# Side-chain swaps in a minibinder against ribosome-binding factor A

A lone tyrosine marks the binding site on ribosome-binding factor A from Alphaproteobacteria. It shares a sheet with two histidines, beside a helix whose small alanines lie between glutamates and arginines.

Target sequence: MNPKGPSQRQLRVGELIKRVLGELLMRGDLHEEPILTRGNVLISEVRPSPDLRHAQVYVAAHGQVETAEAVAALNRMRHQLKGKVARSVRLKFATDLHFAADGSFDEADRIGQLLAGKS

Starting 75-residue minibinder: MIKISEELFKAIEKFLKKYGKKEGDNFDHPIRALKLYKKRGEFTKEEISNILSAFLQYPDKYKKEIKELKKLLKQ

A model of the two together, with the target as the first chain:
Amino acid sequence: MNPKGPSQRQLRVGELIKRVLGELLMRGDLHEEPILTRGNVLISEVRPSPDLRHAQVYVAAHGQVETAEAVAALNRMRHQLKGKVARSVRLKFATDLHFAADGSFDEADRIGQLLAGKS
Amino acid sequence: MIKISEELFKAIEKFLKKYGKKEGDNFDHPIRALKLYKKRGEFTKEEISNILSAFLQYPDKYKKEIKELKKLLKQ
Repeated sequence: MNPKGPSQRQLRVGELIKRVLGELLMRGDLHEEPILTRGNVLISEVRPSPDLRHAQVYVAAHGQVETAEAVAALNRMRHQLKGKVARSVRLKFATDLHFAADGSFDEADRIGQLLAGKS
Repeated sequence: MIKISEELFKAIEKFLKKYGKKEGDNFDHPIRALKLYKKRGEFTKEEISNILSAFLQYPDKYKKEIKELKKLLKQ
């Protein structure tokens, strides 16, 4: 347990990874996994490790897409996604991505409303 | 909350033991879910989802377990 919480670098890297993954999902470029191309899969949070070698990526899905299927599809693509993220984040090494279901977002409709640009 | 058969529980335990070292941190959530099940006797839907996503890494070998876990999420 880190008593100080995440560092500024961890927070910045987490935000960058989340943005890159979100853009990839919105573009629908992940054709190897058609379930990821429907606009129904969201990245809710990214928590990099202190050394930035690993990141937990929390996923929510809605509509006709089940969260477990989305998580599995992302994990099957994790090596390709690792490469794409590494090019955008520009670390000395690529961060290993680990996708998991986000229990905090039990209903995709609520998440969809928040992401519809009500900021 | 969801209870599972002893047979499915043993299958999950064996699966996580077999692939734990290869998958590393990728299986952290399923492993934690199994530990909580030993205490509570039940899973949340999110815990079932994380276990199912782990099995979906090896879909041809674990078709039965995948089918059972999907049924549990739909009840």

Binder helix 2 faces the sheet at target Y58, H98 and A100. Helix 3 runs along target A68, V71 and A72 and also reaches A101, while helices 1 and 4 form salt bridges. All structures and effects on binding here are a prediction model's plausible guesses, and none is measured. Each mutant is made from the baseline, the best design so far, and compared with it. Swaps always refer to binder residues.

1. E23I, L56F and K70F together give a poorer predicted binder. In the baseline, binder E23 and K70 form salt bridges with target R78 and E69, and binder L56 rests against target E69 and A72. The hydrophobic replacements cannot form those bridges, but the mutant has no reliable placement on the target, and no single swap can be blamed.

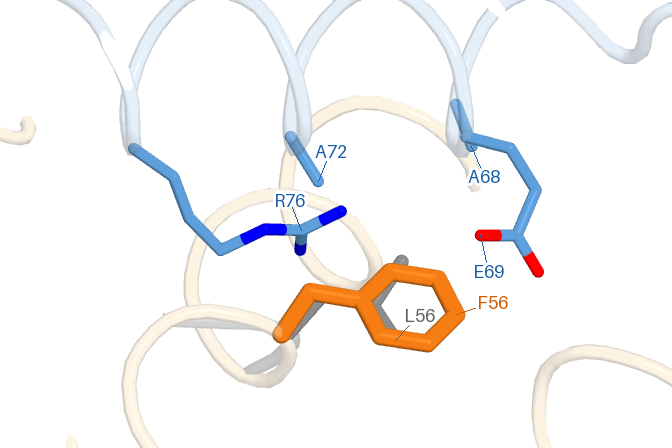
L56F laid onto the earlier design's pose, with the old side chain in gray, the new one in orange, and target A68, E69, A72 and R76 in blue. Throughout, dashed lines are the polar contacts of just the one model drawn; the text goes by what most predictions agree on, which may be fewer bonds.

2. L56F alone is predicted to weaken binding. The leucine on helix 3 lies against target E69 and A72, with a backbone hydrogen bond to R76. Phenylalanine leaves the docking uncertain, perhaps because a rigid ring fits this helical surface less well than a smaller, branched side chain.

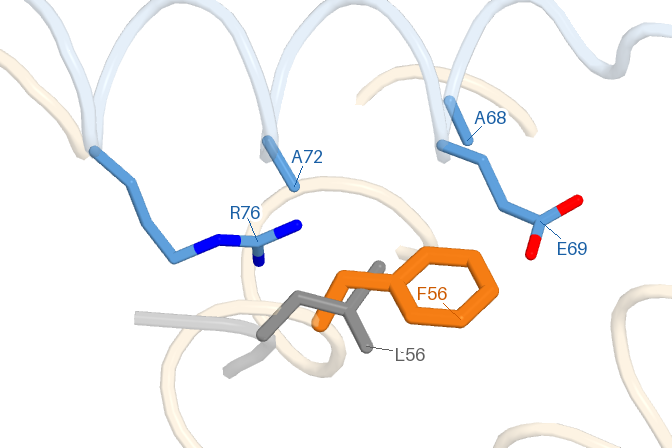
L56F beside target A68, E69, A72 and R76.

3. S49L leaves predicted binding about the same and is not kept. The serine on helix 3 only grazes target A68 and A101, whereas leucine settles against A101. The binder shifts: its S53 gains hydrogen bonds to the target backbone, but its Q57 loses the bond to A72 and its H29 stops packing against Y58. Gains and losses appear to cancel.

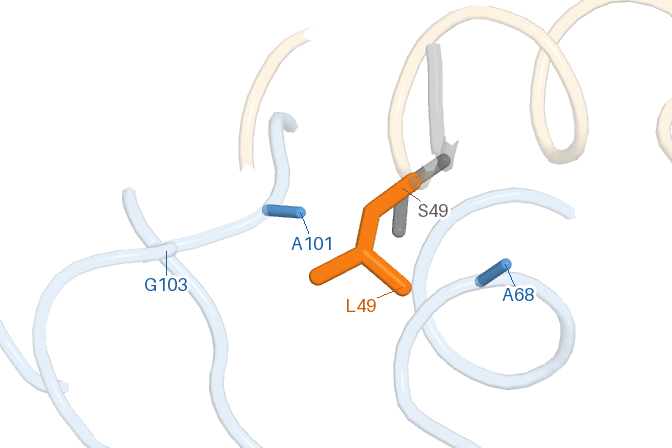
S49L near target A68, A101 and G103, with the old binder laid onto the new pose.

4. D25K brings a large predicted gain and becomes the baseline. The aspartate on helix 2 touches only target H98, while lysine lies against both H54 and H98. Binder H29 also picks up target Q56, and binder L56 picks up target A68. Lysine's longer chain probably helps by spanning both histidines, though the reversed charge may contribute.

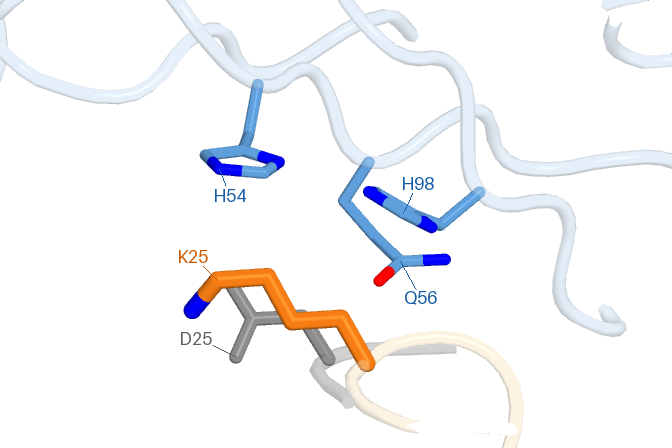
D25K with target H54, Q56 and H98.

5. With K25P and Q57L, predicted binding is far weaker. The baseline lysine covers the target histidines, and binder Q57 on helix 3 hydrogen-bonds to the backbone of target A72. No dependable complex emerges for the mutant. Proline may distort helix 2, and a leucine side chain cannot make the glutamine's bond.

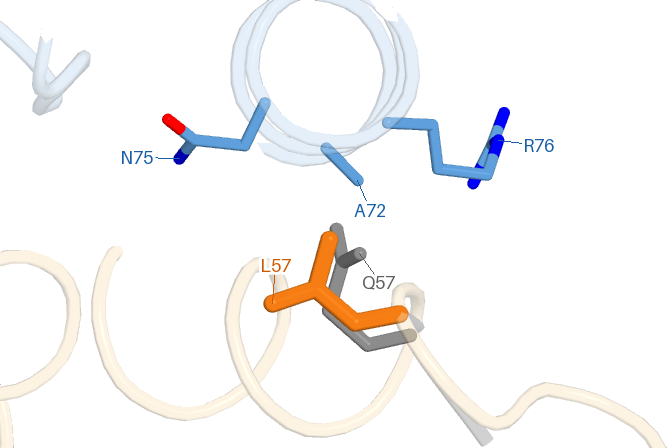
Q57L beside target A72, N75 and R76.

6. K25T, S49W and N50W make a much poorer predicted binder. They replace the lysine on the target histidines, a lightly engaged serine, and an asparagine that hydrogen-bonds to the backbone of target A101. The new contacts cannot be trusted, but threonine has less reach, and adjacent tryptophans could crowd helix 3 off the target.

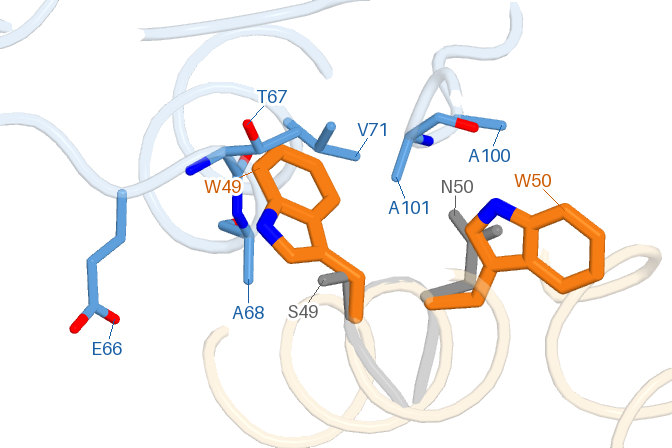
N50W and S49W laid onto the earlier design's pose, near target T67, A68, A100 and A101.

7. E46R with S49Q is predicted to strengthen binding, and both swaps are carried forward. On helix 3, the glutamate rests on target G103, while arginine only skims A101, D102 and G103. Glutamine reaches target T67, which serine does not, and binder H29 gains a hydrogen bond to target Q56. The benefit could come from that extra reach or from removing a negative charge near target D102 and D106.

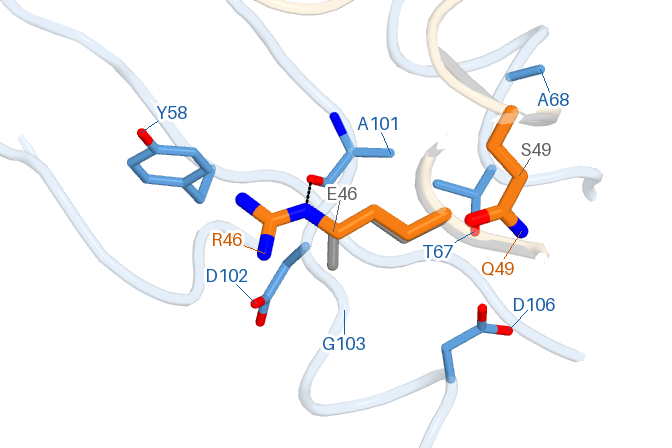
E46R and S49Q with target T67, A101, D102, G103 and D106.

8. E23S, N26L and L56F produce a large predicted loss. Position 23 gives up only a faint contact with target R78. Binder N26 on helix 2 lies against R78 and hydrogen-bonds to target H98, and leucine trades both for contact with target N75. Phenylalanine keeps the contacts of binder L56. The lost hydrogen bond is a plausible cost, although L56F is already unfavorable alone.

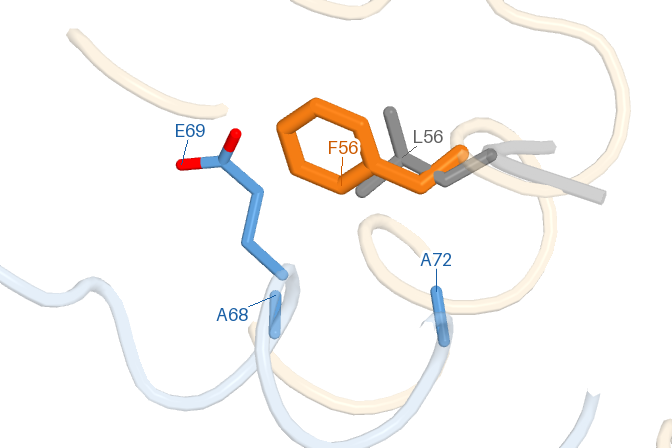
L56F against target A68, E69 and A72.

9. Combining K25R and S53F is predicted to weaken binding sharply. In the baseline, binder K25 spans the target histidines and the small S53 on helix 3 sits against target A68 and V71. The mutant cannot be placed with confidence. Arginine is the milder change, so a ring wedged between the helices is the likelier cause.

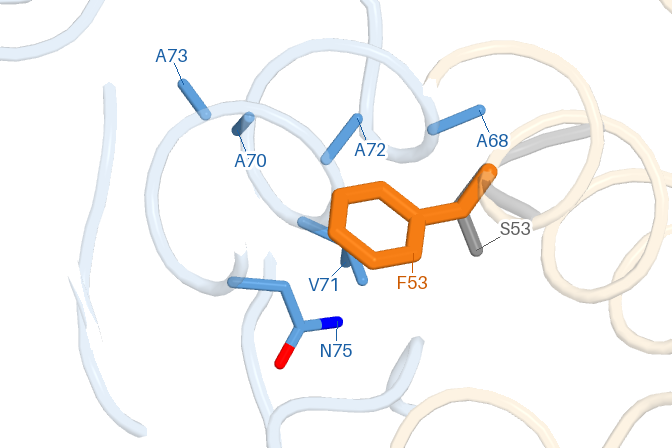
S53F laid onto the earlier design's pose, near target A68, V71, A72 and N75.

10. Q49W plus L52V yields a far poorer predicted binder. Tryptophan keeps target T67 and adds A101, and valine on helix 3 still touches target A68. However, the binder moves, its H29 loses the hydrogen bond to target Y58, and its L56 leaves A68. Adding bulk at one turn and trimming it at the next may unseat the helix.

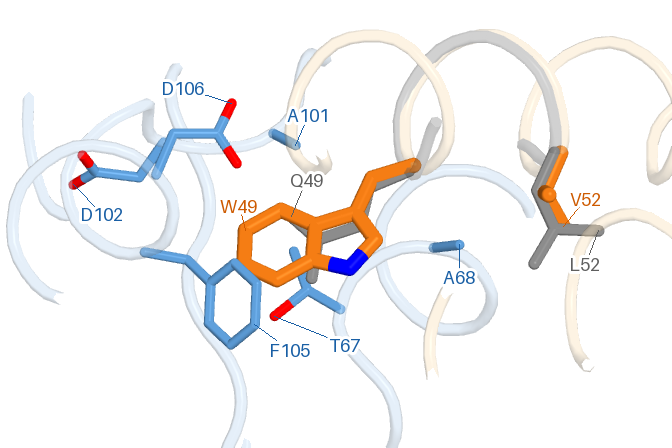
Q49W and L52V with target T67, A68 and A101.

11. Predicted binding is much weaker with L56Y and Q57E. Tyrosine retains the leucine's contacts and adds a hydrogen bond to target E66. Glutamate touches target A72 but, lacking glutamine's amide donor, loses the bond to its backbone. The salt bridge from binder K70 to target E69 also disappears, and the new bond apparently fails to compensate.

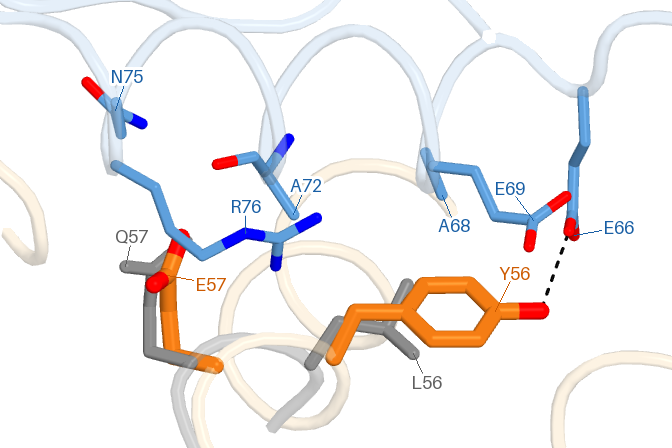
L56Y and Q57E with target E66, E69, A72 and R76.

12. H29M, R46A and K70H give a better predicted binder, which becomes the baseline. Methionine on helix 2 keeps target A100 but gives up hydrogen bonds to target Q56 and Y58. Alanine replaces the arginine's glancing contacts with a backbone hydrogen bond to target D106. On helix 4, histidine exchanges the salt bridge to target E69 for a hydrogen bond and packing. Binder Q49 also engages target E66 and A68, so helix 3 may sit more snugly, though no swap earns the credit alone.

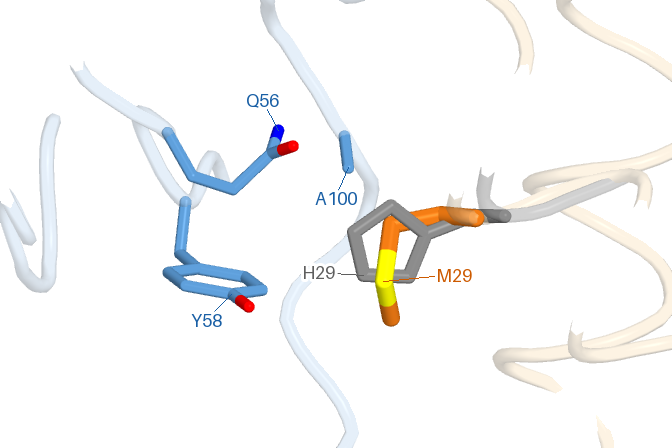
H29M beside target Q56, Y58 and A100.

13. N50I causes a large predicted loss. The asparagine on helix 3 touches target A101 and hydrogen-bonds to its backbone, whereas the isoleucine mutant finds no credible binding position. The side chains are similar in size, which suggests that the amide matters, although isoleucine's branched shape could also interfere.

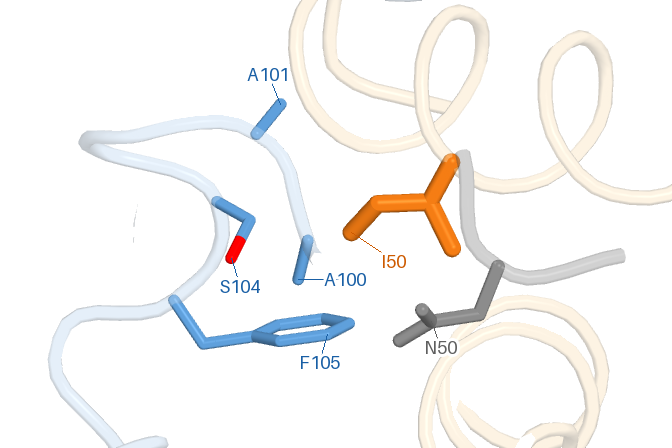
N50I near target A100, A101, S104 and F105.

14. M29H, A46T and S53A are predicted to weaken binding greatly. Histidine touches target Y58 instead of A100 without regaining its hydrogen bonds, and threonine contacts target A101 and bonds to D106. Alanine loses the serine's contacts with target A68 and V71 and merely brushes H98 and A100. The whole binder has shifted, which may matter more than any local change.

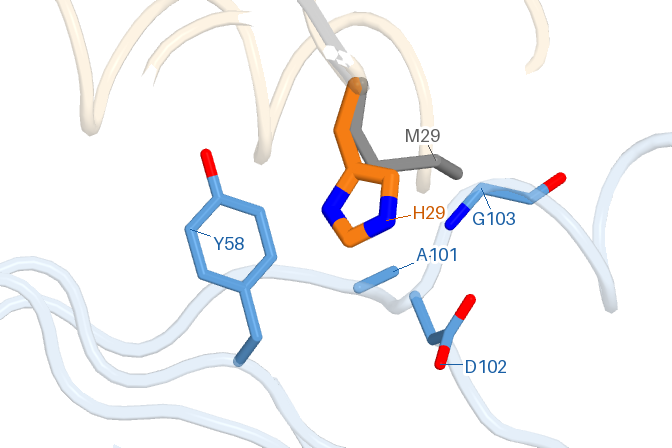
M29H near target Y58, A101, D102 and G103, with the old binder laid onto the new pose.

15. The K25R and L56F mutant is a much poorer predicted binder. Arginine covers both target histidines as lysine does, but phenylalanine loses the leucine's contact with target A72. Binder Q49 stops packing against target E66 and A68, and binder H70 loses its hydrogen bond to E69. Given mutant 2, the ring is the stronger suspect, though arginine is never tested alone.

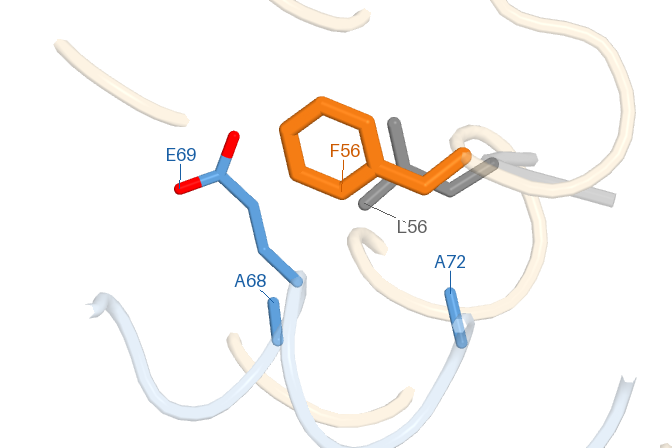
L56F with target A68, E69 and A72.

16. With Q57A and L73E, predicted binding is weaker. Alanine cannot make the glutamine's bond to target A72 and has no lasting contact. On helix 4, a leucine resting on target E66 becomes a glutamate that probably repels it. Binder Q49 also loses its hydrogen bonds to target E66 and A68.

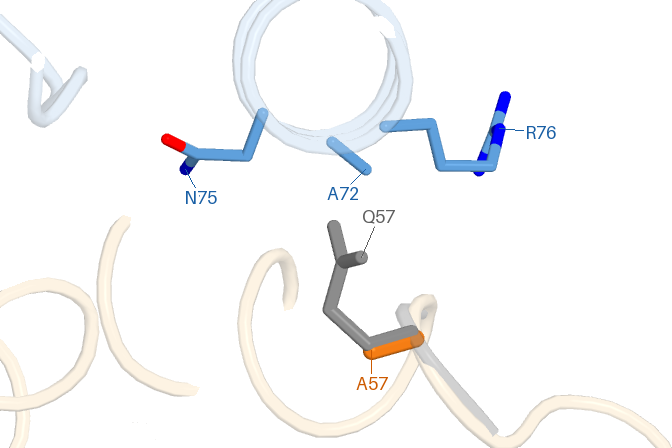
Q57A beside target A72, N75 and R76.

17. Q57L on its own brings a large predicted loss. Leucine lies against target A72 and R76 in place of the hydrogen bond to the A72 backbone. The binder shifts, and its Q49 loses the bonds to target E66 and A68. The glutamine's directional bond seems to hold helix 3 in register better than hydrophobic contact does.

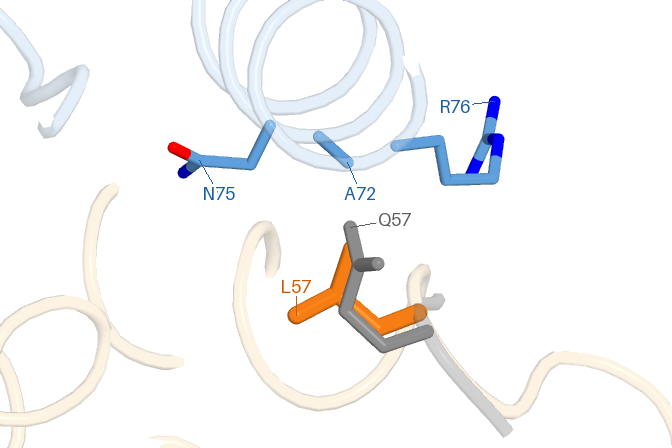
Q57L with target A72, N75 and R76.

The best design of the series is mutant 12, a far better predicted binder than the start, with a confidently modelled interface. Relative to the start, it carries D25K, H29M, E46A, S49Q and K70H.

Final sequence: MIKISEELFKAIEKFLKKYGKKEGKNFDMPIRALKLYKKRGEFTKAEIQNILSAFLQYPDKYKKEIKELHKLLKQ

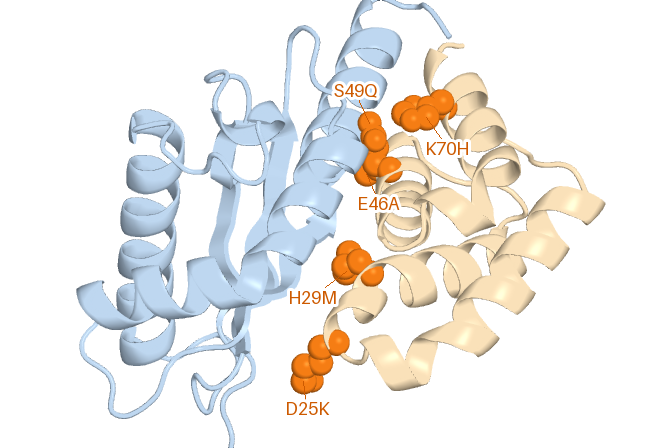
The final complex, with the target in pale blue, the binder in pale orange, and side chains that differ from the start as orange spheres.

The predictions favor a binder whose helix 3 pairs amide side chains with the target backbone: Q49 with A68, N50 with A101, and Q57 with A72. Among these, modest side chains at binder L52, S53 and L56 fit the target's alanine-rich helix. On helix 2, lysine is favored over aspartate at position 25, where it spans target H54 and H98, and neighboring N26 hydrogen-bonds to H98. Single swaps support K25, N50, L56 and Q57 most directly, while M29, A46, Q49 and H70 are favored only in combination.

The predictions disfavor hydrophobic replacements for the amides at binder positions 50 and 57, and aromatic rings at 56. With less certainty, because the swaps come in groups, they also argue against rings at 49 and 53, proline at 25, and a negative charge beside target E66.